# Designing a minibinder against a Planctomycetota molybdenum carrier

The target is a molybdenum carrier protein from Planctomycetota, or possibly one domain of it. Its site combines loops with two helical stretches, where leucines and a tyrosine lie among several arginines. The structures and outcomes here are computational predictions, not measured results.

Target sequence: MAKKMSSKPNHATKPRLWPTKIVSGGQTGVDRAGLDVAIALGIEHGGWCPAGRLSEDGSIPSRYEMQEMRSKEYPPRTEQNVIDSDATLILYEKKLRSGTLLTRRICDRLGKAYLLAKLDVDPPTKIQRWLAQQNPATLNIAGPRESSSPGIYDRSFAFLINVFNEHP

Starting binder, 85 residues: MLLKLLKKGKRKKVEKLFKEFLEEKGFKPEKSDDEELSDYFFDFLEENWEELTGKPKDELEDAFADEPDYKEVFKFQKKVGKKVK

Predicted starting complex, target first:
């Protein structure tokens, strides 16, 4: 199932639509939805979280395979998840929020591929085409926490299930 | 872009208004993390962007994304947050 996109025009393998690993910061909302989608679909999951497994709803549940940064601050683990991934999918509603804007900024600074997907506007097929182009082995998923966009966990979960289903 | 707002003679006005905003919202520095504080700052800027800059508020997301020294913006946020009782 694993495929790599060649950095050269001359490659013999076709891109894979699904990553072998999904990572996030483990925060409520979009982060958690990405991890739960990975678990539901049998995709490996992981990612970096702050020291103490911090999230807004307390300690990140132990079922999530998170690695702890030494710092308790959120920005260092956000940057590390971008570094450790091949591409970043950023989900949002209405407008980008401060932590989500930081993710975009980090991707731009590091020259890492990313896609902005506005929930309820962008169709899952937009993301599927992007995944086919990028063919990431490790996909980072970022977006608002639940308190910033209430209900976004459920909407992100449903959206991502549609992105990764077998009907592209 | 955001850092320009904090340097060119507007810093004291922004600091005062943001502190008042945090007090109105019930922000407690001992009960909040830096991500929550940054969300309050974004909300504060959304409410005050046109007054502070003279520019349409639909430029706010780009101003955040294009900020070359986001660490200095975070330092400002934390400094103001520590002043809230």
């Amino acid at each position: 199932m694993a495929k790599k996109m060649s950095s050269k025009p001359n490659h013999a393998t076709k891109p894979r639509l699904w990553p072998t690993k999904i990572v996030s910061g483990g925060q409520t909302g979009v982060d958690r939805a990405g991890l739960d989608v990975a678990i539901a679909l049998g995709i490996e999951h992981g990612g970096w979280c702050p020291a103490g497994r911090l999230s807004e709803d307390g300690s990140i549940p132990s079922r999530y395979e998170m690695q702890e940064m030494r710092s308790k601050e959120y920005p260092p683990r956000t940057e590390q998840n971008v570094i450790d991934s091949d591409a970043t999918l950023i989900l949002y509603e209405k407008k980008l929020r401060s932590g989500t804007l930081l993710t975009r900024r980090i991707c731009d600074r590091l020259g890492k591929a990313y896609l902005l997907a506005k929930l309820d506007v962008d169709p899952p097929t937009k993301i599927q085409r992007w995944l086919a182009q990028q063919n990431p082995a490790t996909l980072n998923i970022a977006g608002p926490r639940e308190s910033s966009s209430p209900g976004i966990y459920d909407r992100s979960f449903a959206f991502l299930i549609n992105v990764f289903n077998e009907h592209p | 872009m955001l850092l320009k707002l904090l340097k060119k003679g507007k810093r004291k006005k922004v600091e005062k208004l943001f502190k008042e905003f945090l007090e109105e919202k019930g922000f407690k520095p001992e009960k909040s993390d830096d991500e929550e504080l940054s969300d309050y700052f974004f909300d504060f800027l959304e409410e005050n962007w046109e007054e502070l800059t003279g520019k349409p508020k639909d430029e706010l997301e780009d101003a955040f994304a294009d900020e070359p020294d986001y660490k200095e913006v975070f330092k400002f946020q934390k400094k103001v947050g520590k002043k809230v009782k």

Each step modifies the template, meaning the best design so far. Target residues are identified as such; all others belong to the binder.

## Helix 3 and the loop before it

Step 1 is D34K/E35L, in helix 3. D34 lies near the like-charged target E73, while E35 hydrogen-bonds to target Q27, rests against target Y74 and forms a salt bridge with target R145. The pair ranks worse. No reliable pose emerges; losing the polar contacts of E35 may matter, but the two changes cannot be separated.

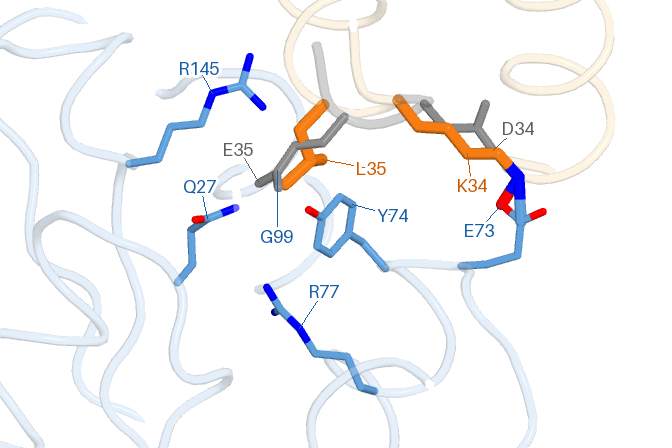
D34K/E35L near target Q27, E73, Y74 and R145, with old side chains gray, new ones orange and target residues blue. The close-ups each come from a single predicted structure, whose polar contacts are dashed; the text counts only contacts that most of the models share.

Step 2, S38A, alters a helix 3 serine that grazes target S98. Predicted affinity is essentially unchanged, and the template stays. A38 hydrogen-bonds to target S98 through its backbone, so the binder's hydroxyl seems dispensable here.

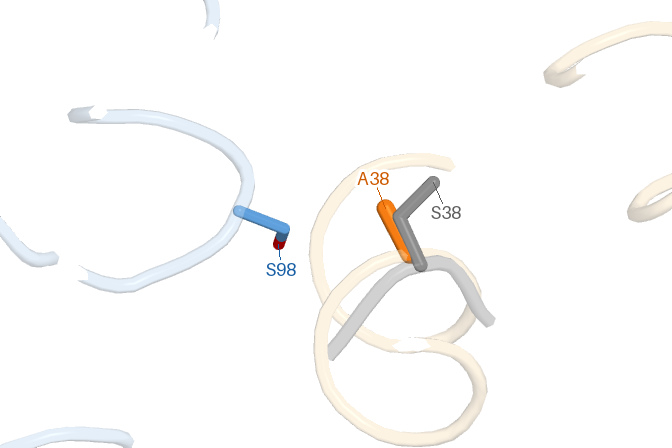
S38A beside target S98.

Step 3, D43E, lengthens a helix 3 acid paired with target R97. It ranks about level and is not kept. The charge is conserved, but the pose is too uncertain to tell whether the salt bridge survives.

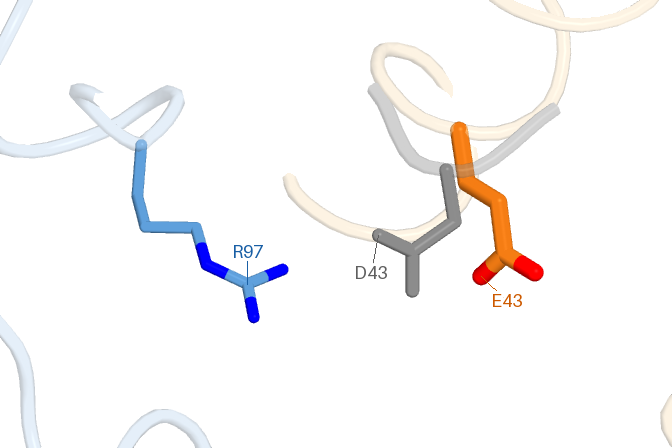
D43E beside target R97.

Step 4 is D33F/F42K. Loop residue D33 hydrogen-bonds to target Y74 and pairs with target R145; F42, in helix 3, leans on target L101. The variant is a poorer predicted binder. It has no dependable pose, and either removing a salt bridge or putting a charge against leucine could be responsible.

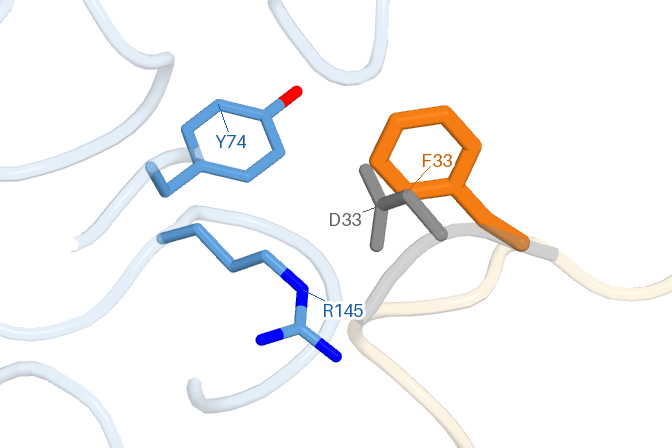
D33F near target Y74 and R145.

## Helix 4 and the target helix opposite

Step 5 is E36A/A65F. E36, in helix 3, only brushes target R145, and A65, in helix 4, sits against target L101 and R104. The calculation strongly favors the pair, which becomes the template.

The binder shifts: A36 settles against target R145, and F65 spans target S98, L101, L102 and R105. D33 leaves target Y74 and R145 for target Q27, S55 and E56. The phenyl ring plausibly covers nonpolar surface that alanine cannot reach, although neither change is tested alone.

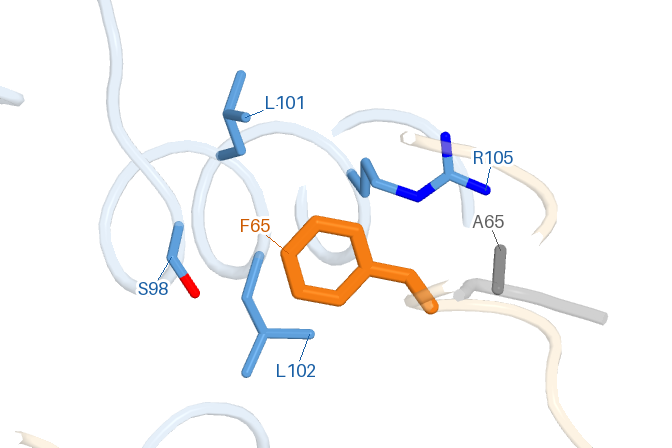
A65F among target S98, L101, L102 and R105, with the old binder laid onto the new pose.

Step 6, E61D, shortens a helix 4 glutamate that now forms salt bridges with target R104 and R105. Predicted affinity decreases sharply. No trustworthy pose results, but since the charge is retained, reach is the likely problem.

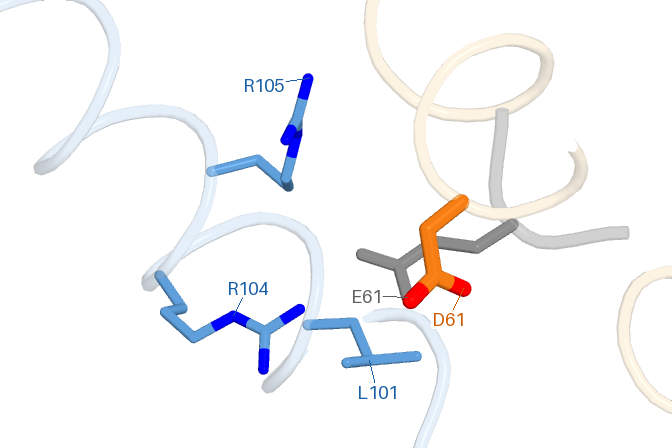
E61D near target L101, R104 and R105.

## Contacts with the target's loops

Step 7, D33G, removes a loop side chain from a position that hydrogen-bonds to target Q27 and the target E56 backbone, and touches target S55. It ranks far worse. G33 holds no lasting contact, and glycine may also loosen the binder loop.

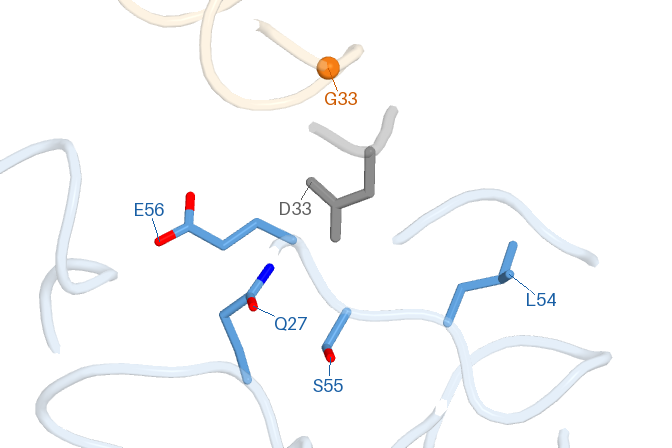
D33G near target Q27, L54, S55 and E56.

Step 8 is D39E, in helix 3. D39 hydrogen-bonds to target S98 and the target G99 backbone, and pairs with target R145. The calculation finds little difference, so D39 stays. E39 keeps the salt bridge while reaching target R97 and S148, suggesting that either acid can serve.

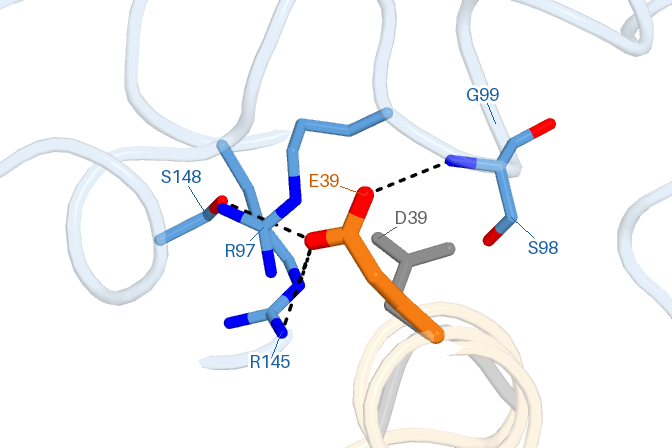
D39E among target R97, S98, G99, R145 and S148.

Step 9, F64M, replaces a helix 4 ring in marginal contact with target S98. It is expected to reduce affinity greatly. M64 only skims target L101 and R105, while D33, A36 and D39 lose some packing. The contacts at position 64 do not explain so large an effect; perhaps the ring supports the binder's fold.

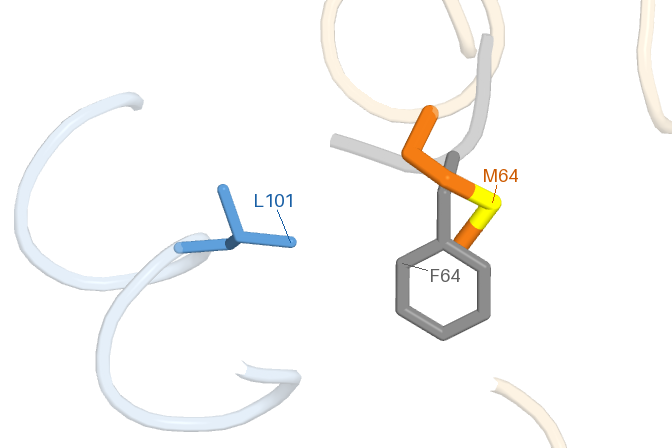
F64M near target L101, with the old binder laid onto the new pose.

Step 10, D39T, revisits the aspartate that engages target S98, G99 and R145. This is a much poorer predicted binder. T39 retains only the hydrogen bond to target S98, and D33 and E35 now pair with target R145. Given that glutamate is tolerated, position 39 appears to need a carboxylate.

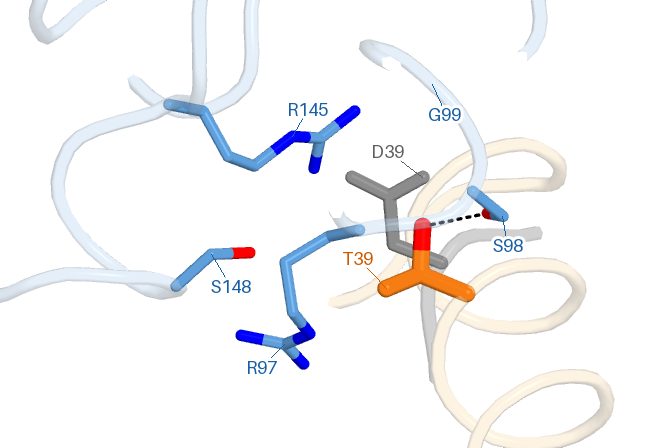
D39T near target S98, G99 and R145.

Step 11, E35R, reverses the charge of a helix 3 residue that hydrogen-bonds to target Q27, touches target Y74 and pairs with target R77. Predicted affinity increases, and the change joins the template.

R35 lies along target Y74, G99 and R145, hydrogen-bonding to target T100 and the target G143 backbone. Arginine's length and hydrogen-bond donors apparently outweigh repulsion from nearby target R77 and R145.

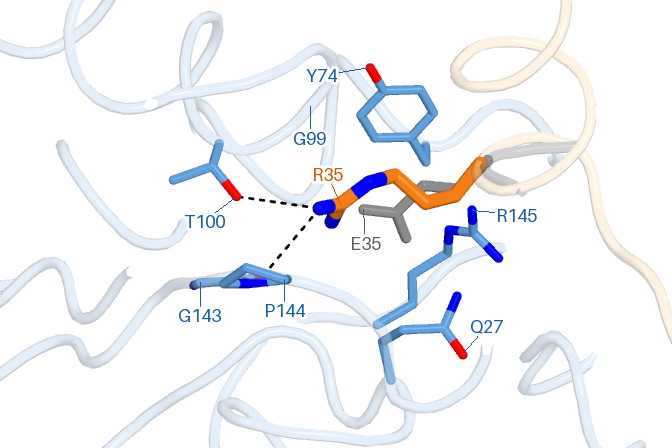
E35R among target Y74, G99, T100, G143 and R145.

Step 12 is S32K/D34L. Loop residue S32 shares a backbone hydrogen bond with target E56, and D34 sits near the acidic target E73. The pair is heavily disfavored by the calculation. Without a reliable pose, contacts offer no explanation. Serine and aspartate often stabilize helix starts, so either change might disturb the entry to helix 3.

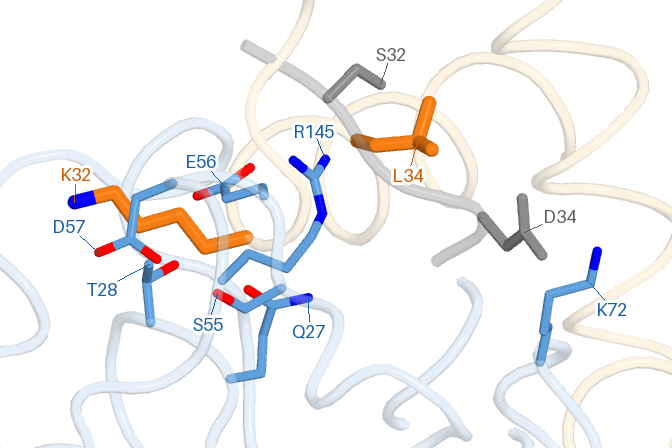
S32K/D34L near target S55, E56, D57 and K72, with the variant laid onto the template's pose.

## Across the binder's helices

Step 13 is R35E/F65E. R35 hydrogen-bonds to target T100 and G143, while F65 covers target L101 and L102. Predicted affinity falls steeply. The pose moves, E35 recovers its earlier partners, and E65 pairs with target R104. The drop exceeds what undoing step 11 would suggest, so a salt bridge is probably a poor substitute for the ring's packing.

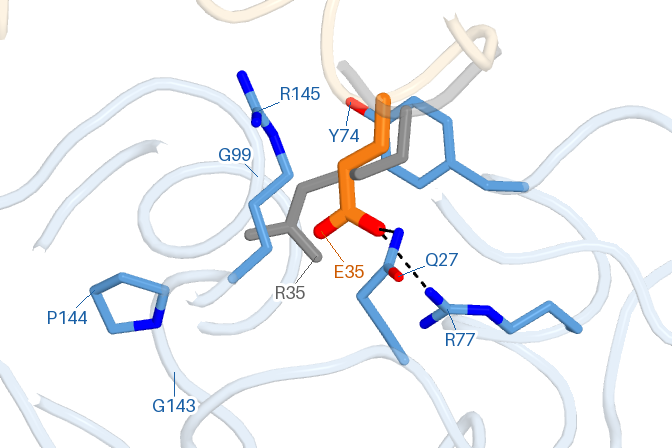
R35E near target Q27, Y74, R77 and R145.

Step 14, R35E/E61L, changes the same arginine along with E61, which touches target L101 and pairs with target R105. It ranks much worse. The binder cannot be placed with confidence. Leucine cannot form a salt bridge, which probably adds to the cost of losing R35.

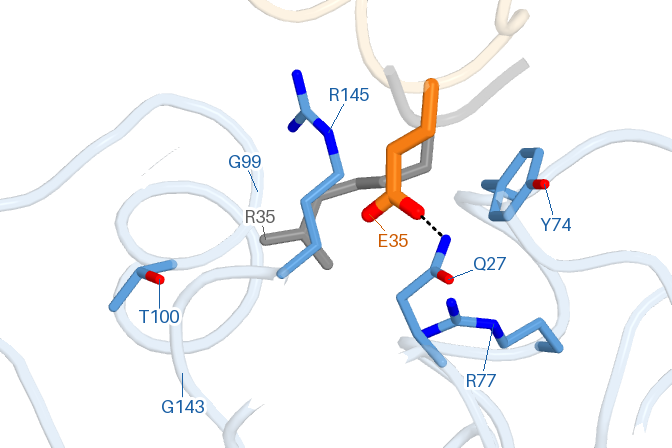
R35E near target Y74, R77, T100 and G143.

Step 15 is F65Y/K78E. F65 rests on target S98, L101, L102 and R105; K78, in helix 5, has no persistent target contact. The pair is disfavored by the calculation. Y65 hydrogen-bonds to the backbone of target S98 and G99 but loses target L101, and E78 remains unengaged. The hydroxyl may draw the ring off the leucine, though the charge reversal could also contribute.

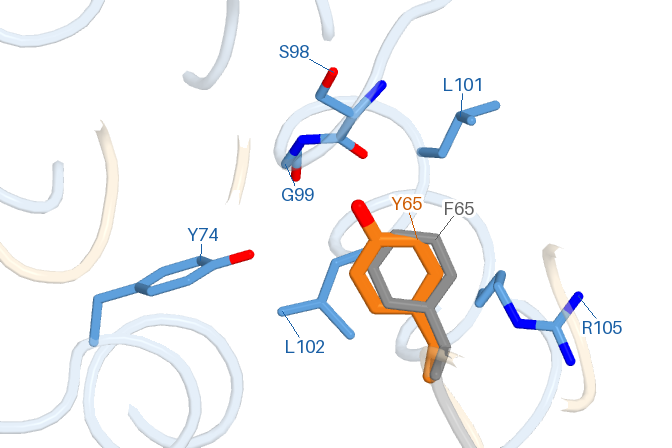
F65Y among target S98, G99, L101, L102 and R105.

## The interface as a whole

The best design comes from step 11 and carries E35R/E36A/A65F. It ranks far better than the start, and its interface is confidently predicted.

Final binder: MLLKLLKKGKRKKVEKLFKEFLEEKGFKPEKSDDRALSDYFFDFLEENWEELTGKPKDELEDAFFDEPDYKEVFKFQKKVGKKVK

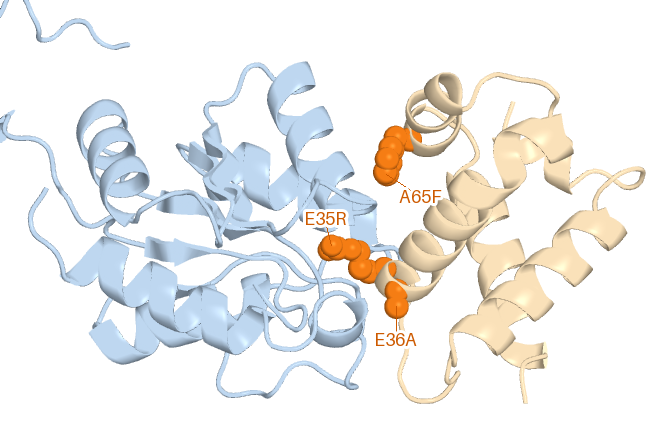
The final complex, with the target pale blue, the binder pale orange and the E35R/E36A/A65F side chains as orange spheres.

On helix 4, the predictions favor phenylalanine at 65 against target L101 and L102, with a full-length glutamate at 61 reaching target R105. D62 and D66 also pair with that arginine. F42 adds packing on target L101 from helix 3, and F74 in helix 5 covers target E73, Y74 and P75.

Toward the target's loops, they favor aspartate at 33 for target Q27 and E56, arginine at 35 for target T100 and G143, and either acid at 39 for target R145. Alanine fits at 36, though its separate contribution is unknown. Positions 38 and 43 tolerate the conservative changes tried.

The predictions argue against glycine at 33, threonine at 39, a shorter acid at 61 and methionine in place of F64. Less directly, since those changes come in pairs, they also discourage glutamate or tyrosine at 65 and the combination S32K/D34L.